# A minibinder for DNA polymerase delta subunit 3

The target was DNA polymerase delta subunit 3 from Spirurina, possibly a single domain of it.

Target sequence: MVMGRRDILETVLFDSELIVTVGYLSRHADIPIDDAKELVFDVVGNKDKANVHAVYLLSGEMNDERCEGDQRCNKPAQCRRVQLVREKNLDAIRHKYRTVDTCEIFCLHSKPIKL

Starting binder: QLSAAERRAIEDLIDDLIARALQADDLEGAARLLALRTIYEYLSPAERGRVRVYPRIAPDGSLVVRFRRRQ

Nothing here was measured at the bench: all structures and all effects on binding were computed.

## The binder's helices and the target's loops

We begin with p.Leu27Gly, in the binder's second helix, where the leucine rested against target Lys114. Predicted binding was essentially unchanged, so the starting design remained the reference, the best design so far. Glycine kept no steady contact, and binder Ser62 lost its hold on target Gln83 and Val85. Binder Asp25, however, gained a salt bridge to Lys114, which may have compensated.

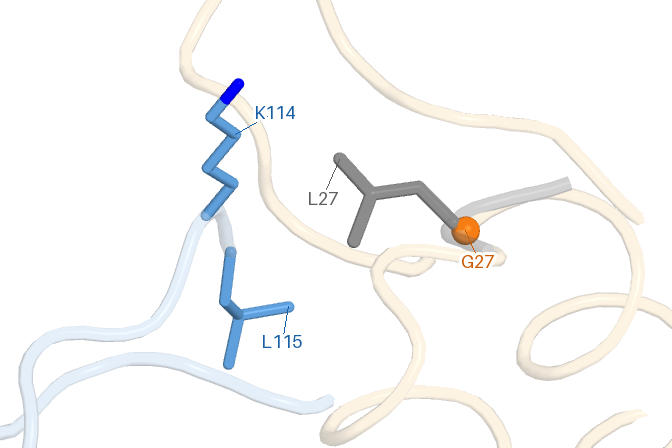
Binder mutation p.Leu27Gly near target Lys114 and Leu115, with the old side chain in gray, the new residue in orange and target residues in blue. Throughout, dashed lines are the polar contacts of just the one model drawn; some don't hold up in repeat predictions, and the text doesn't count them.

In the first helix, p.Ala19Lys replaced an alanine nestled against target Ile19. Predicted affinity decreased sharply. The lysine touched target Ile19 and Thr21 and hydrogen-bonded to the Ile19 backbone, but binder Gln23 lost target Leu18, and binder Ser62 lost target Val85. A long, charged side chain probably fitted poorly where a methyl group had let the helix sit close.

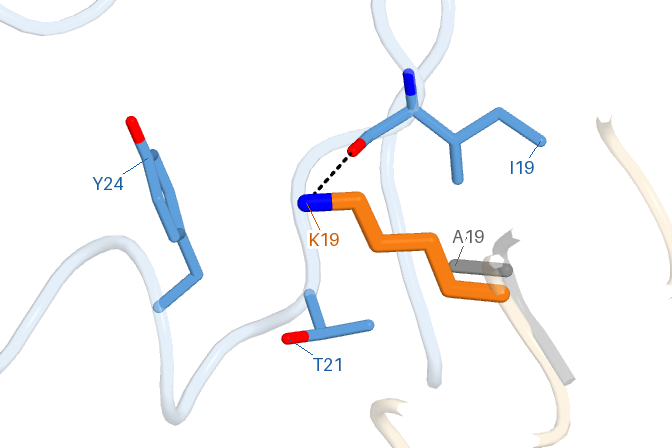
Binder p.Ala19Lys with target Ile19, Thr21 and Tyr24.

One helical turn along, p.Leu22Pro changed a leucine that only grazed target Ile19 and Leu115. This variant ranked far worse, and could not be placed on the target with confidence. Proline lacks the backbone NH that a helix needs, so the likely cause was damage to the binder's own structure.

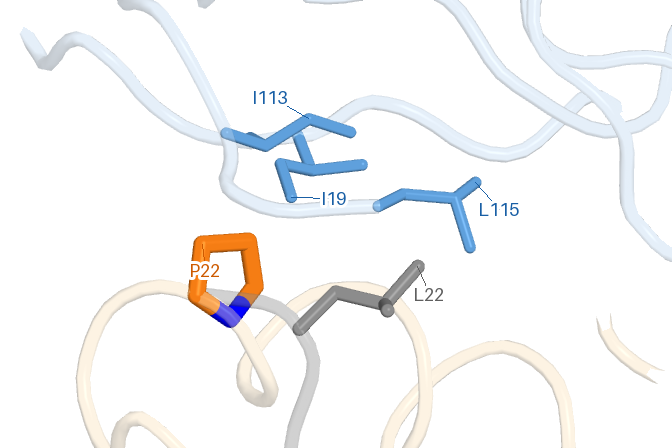
Binder p.Leu22Pro, overlaid on the earlier design's pose, with target Ile19, Ile113 and Leu115.

Now take p.Asp12Arg, p.Asp16Glu and p.Asp25Leu together. The first two aspartates formed salt bridges with target Arg27, while the third, in a loop, lay against target Lys114. The variant ranked about level with the reference. Binder Arg12 now met target Gly23 and Ile33, Glu16 kept a bridge to Arg27 and touched target Tyr24, and Leu25 stayed against Lys114. One acidic partner for Arg27 may have been enough in this combination.

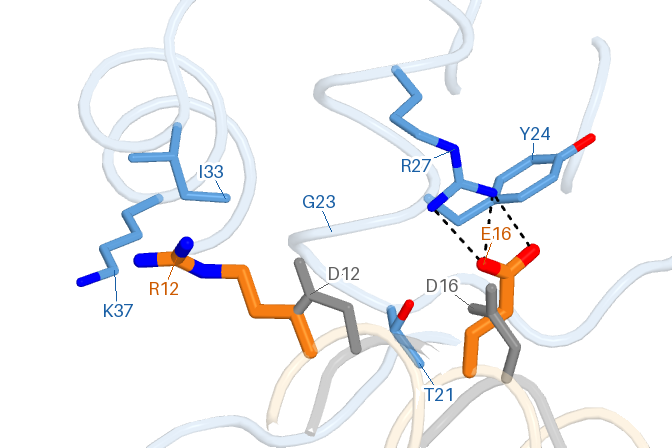
Binder p.Asp16Glu and p.Asp12Arg with target residues including Gly23, Tyr24, Arg27 and Ile33.

At the binder's C-terminus, p.Gln71Met replaced a glutamine that just brushed target Asp70. There was no appreciable change in predicted affinity. Methionine made an equally faint contact with target Lys75, suggesting that this end contributed little.

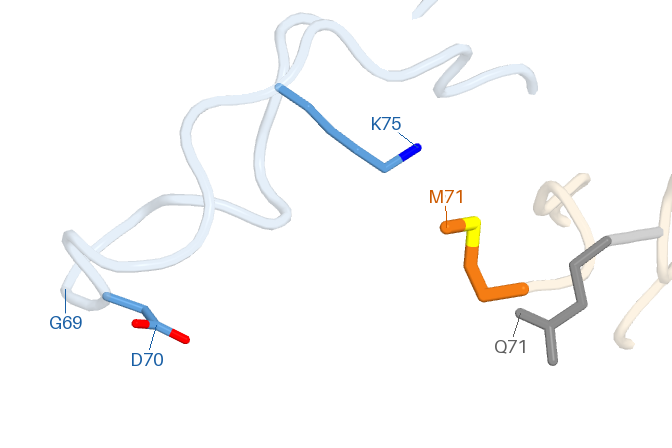
Binder p.Gln71Met with target Gly69, Asp70 and Lys75.

With p.Leu27His we return to the binder leucine beside target Lys114. The mutation was computed to be neutral. Histidine kept that contact, while binder Ser62 again let go of target Gln83 and Val85. Since glycine was also tolerated, position 27 seemed undemanding.

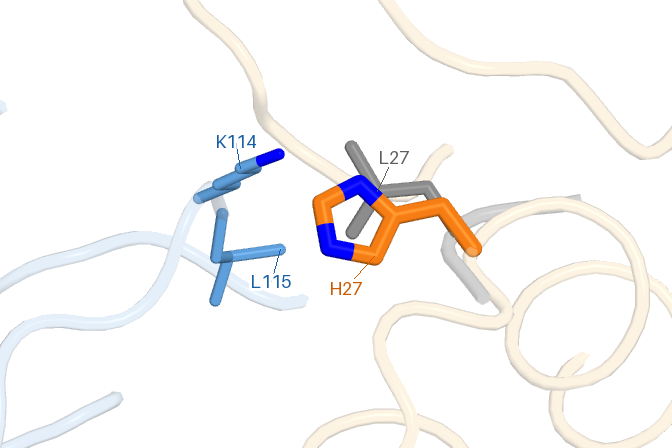
Binder p.Leu27His with target Lys114 and Leu115.

## The paired strands and the helices beside them

The next variant combined p.Asp16Glu, p.Val64Ile and p.Arg66Glu. Binder Asp16 paired with target Arg27. In the binder's second strand, Val64 leaned on target Arg81 and Gln83, and Arg66 bridged to target Glu65 while sitting near the like charge of Arg81. Predicted binding stayed about the same. Glu16 and Ile64 kept their predecessors' partners, and Glu66 formed a salt bridge with Arg81. Trading one bridge for another may have evened out, though the other mutations could have masked an effect.

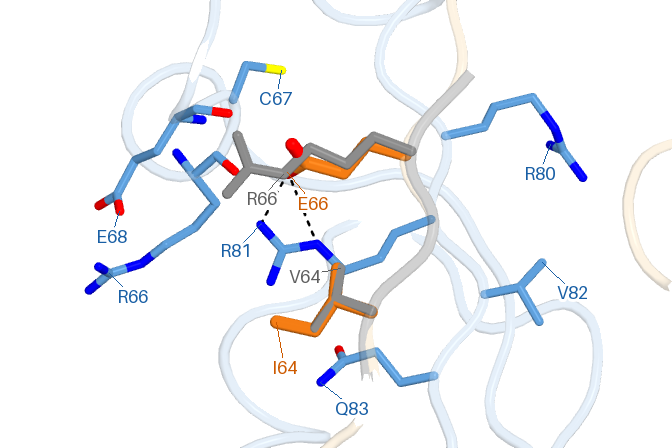
Binder p.Arg66Glu and p.Val64Ile with target residues including Arg80, Arg81, Val82 and Gln83.

Consider p.Ile18Glu, p.Arg37Leu and p.Tyr42His, spread over both helices. Binder Ile18 sat against target Phe106, Arg37 skimmed target Leu57, and Tyr42 covered target Arg80 and Val82. Together they were computed to be strongly unfavorable, and no reliable complex emerged. Pressing a carboxylate against a phenyl ring was a plausible cost, but no mutation was tested alone.

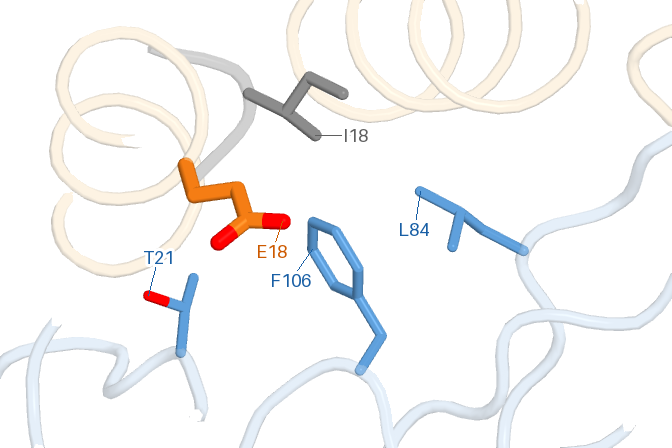
Binder p.Ile18Glu, overlaid on the earlier design's pose, with target Thr21, Leu84 and Phe106.

Another trio was p.Ala19Asn, p.Gln23Met and p.Val65Phe. Binder Ala19 touched target Ile19, Gln23 touched target Leu18 and Ile19, and Val65 shared a backbone hydrogen bond with target Val82. The set was expected to reduce affinity greatly, and the binding mode became uncertain. Crowding at position 19 would agree with the lysine result, although either of the other mutations might have been responsible.

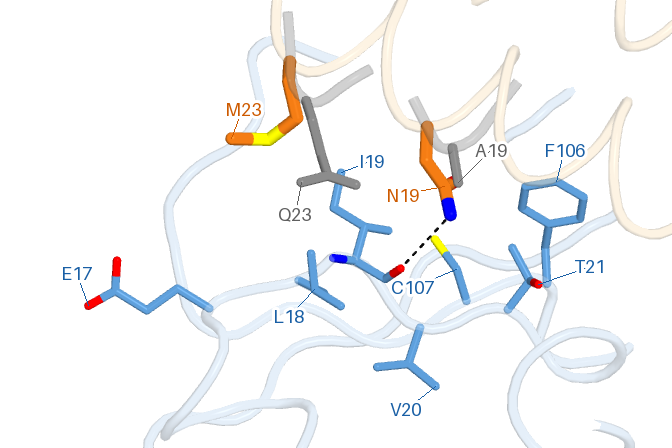
Binder p.Ala19Asn and p.Gln23Met with target residues including Glu17, Leu18, Ile19 and Phe106.

Farther along the binder's second strand came p.Arg68Gln. The arginine lay against target Cys67 and hydrogen-bonded to the backbone of target Glu68. Predicted affinity held steady. Glutamine only glanced off target Ala77 and Gln78, so the original contacts were apparently dispensable.

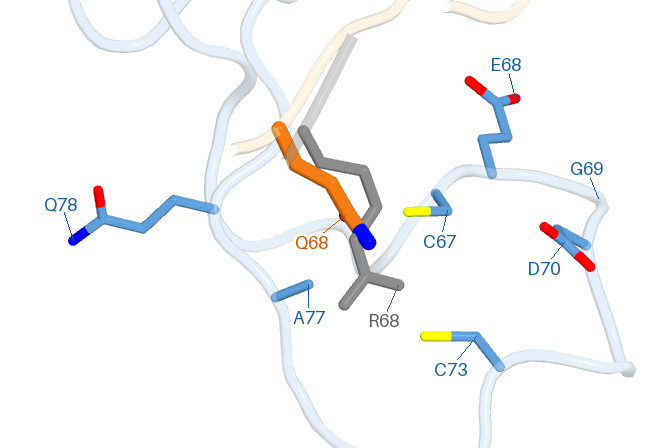
Binder p.Arg68Gln with target residues including Cys67, Glu68, Ala77 and Gln78.

The mutation p.Arg68Lys put another positive side chain in place of that same arginine by target Cys67 and Glu68. It ranked alongside the reference. Lysine found no lasting partner, and binder Leu27 slipped off target Lys114, further evidence that neither site mattered much.

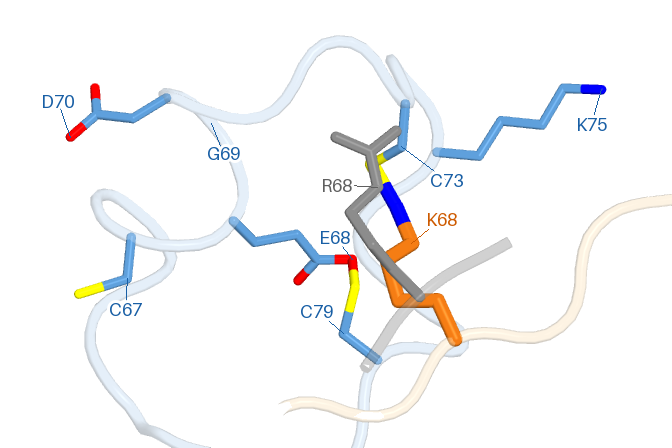
Binder p.Arg68Lys with target residues including Cys67, Glu68 and Asp70.

Then came p.Ile18Pro, p.Gln23Arg and p.Leu63His. Binder Ile18 had met target Phe106, and Gln23 target Leu18 and Ile19. Binder Leu63 had touched target Leu84 and Leu115, with a backbone hydrogen bond to Leu84. Predicted binding was much reduced, leaving no trustworthy pose to inspect. A proline within a helix and a polar ring among leucines were both suspects, but their effects could not be separated.

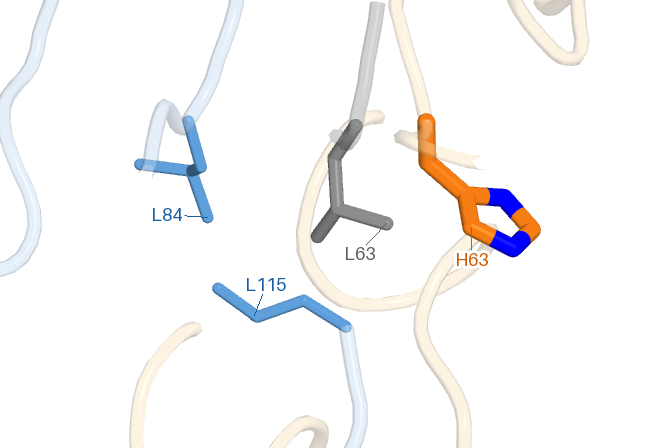
Binder p.Leu63His with target Leu84 and Leu115.

The single mutation p.Arg66Asp reversed the charge of the binder arginine that bridged to target Glu65 and lay close to target Arg81. Predicted affinity increased, and this variant became the reference. Asp66 formed a salt bridge with Arg81 and touched target Cys79, while binder Asp60 gained a backbone hydrogen bond to target Asn89. Turning repulsion into attraction probably helped. Yet glutamate had made the same bridge with no net gain, so either aspartate's shorter reach mattered or glutamate's companion mutations had hidden a benefit.

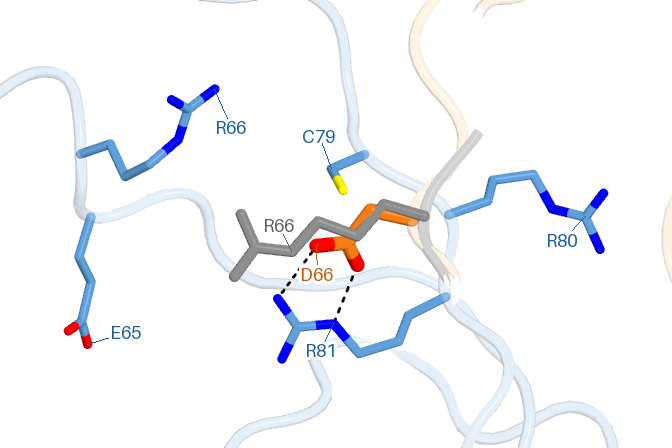
Binder p.Arg66Asp with target residues including Glu65, Cys79 and Arg81.

Onto that reference went p.Asp25Gly, p.Thr38Ser and p.Phe67Leu. Binder Asp25 was now salt-bridged to target Lys114, Thr38 touched target Val82, and Phe67 lay against target Arg80, backbone bonded to backbone. The combination ranked better and was carried forward as the reference. Gly25 had no steady contact, Ser38 and Leu67 kept their predecessors' interactions, and binder Tyr42 gained contact with Arg80. Smaller side chains may have let the surfaces settle together, but no single mutation could be credited.

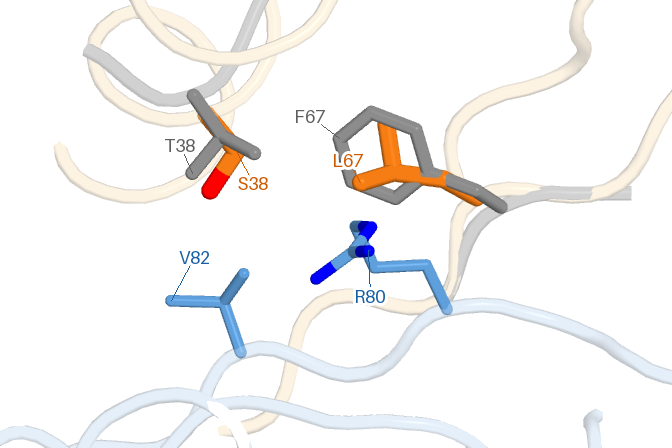
Binder p.Phe67Leu and p.Thr38Ser with target Arg80 and Val82.

## Around target Leu84

With p.Ser62Lys, we come to the binder serine that hydrogen-bonded to target Gln83 and touched target Val85. The mutation was computed to be unfavorable and was not kept. Lysine reached to target Ile93 instead, and binder Tyr42 picked up target Ser59. Meanwhile, binder Leu27, Asp60 and Leu63 lost contacts with target Leu115, Asn89 and Leu84, respectively. The serine's own contacts had vanished earlier without net cost, so this wider disturbance was the likelier explanation.

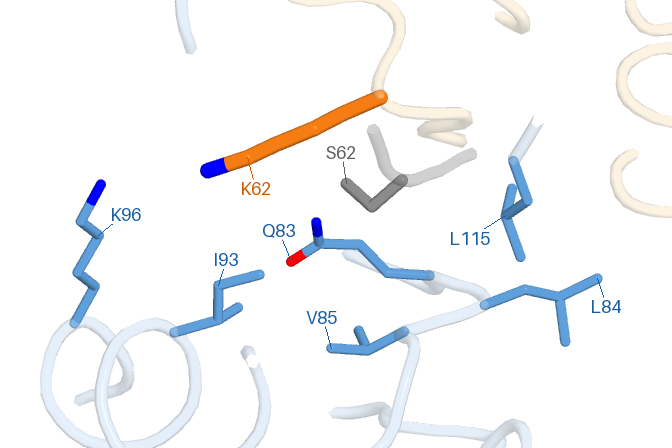
Binder p.Ser62Lys with target residues including Gln83, Leu84, Val85 and Ile93.

Next door, p.Leu63Lys replaced the binder leucine that lay against target Leu84 and Leu115 and bonded to the Leu84 backbone. Predicted affinity decreased, and the reference stood. Lysine managed only a light touch on target Gln83. Binder Tyr42 gained target Ser59, but Asp60 lost its bond to target Asn89, and Ser62 lost target Gln83 and Val85. A charge in this hydrophobic patch probably loosened the end of the strand pairing.

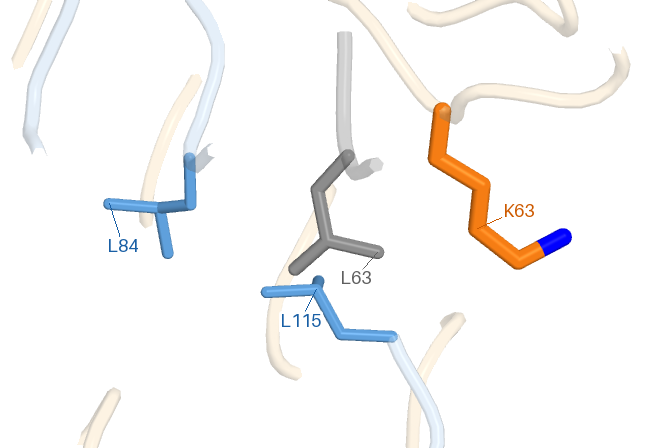
Binder p.Leu63Lys with target Leu84 and Leu115.

## The interface as a whole

The best design carried p.Asp25Gly, p.Thr38Ser, p.Arg66Asp and p.Phe67Leu. It ranked far better than the start, and its interface was predicted with confidence.

Final binder: QLSAAERRAIEDLIDDLIARALQAGDLEGAARLLALRSIYEYLSPAERGRVRVYPRIAPDGSLVVDLRRRQ

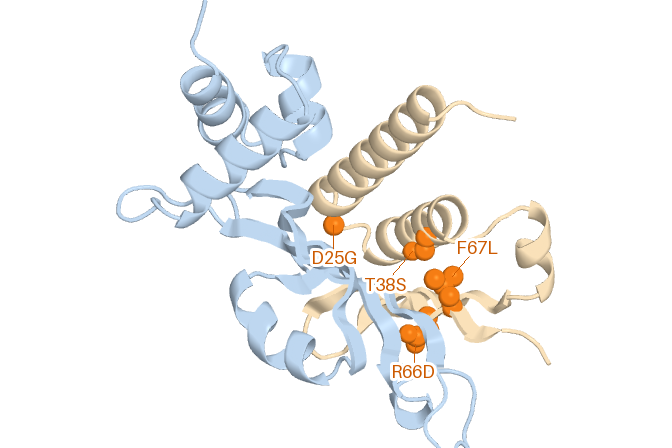
The whole final complex, with the target in pale blue, the binder in pale orange and side chains that differ from the start as orange spheres.

So what did this target want? The predictions favored a binder strand pairing through Leu63, Val65 and Leu67 with the backbone of target Leu84, Val82 and Arg80. Along it, they favored a small serine at 62, a hydrophobic side chain at 63 and aspartate at 66 facing target Arg81. Binder Leu34, Ser38 and Tyr42 covered the same target strand, though none was varied alone.

On the first helix, the predictions favored a small residue at 19 against target Ile19. They were also consistent with a hydrophobic residue at 18 against target Phe106 and at least one acid facing target Arg27. Binder positions 27, 68 and 71 tolerated the substitutions tried. The changes to avoid, by these predictions, were proline in the first helix and lysine at 19, 62 or 63.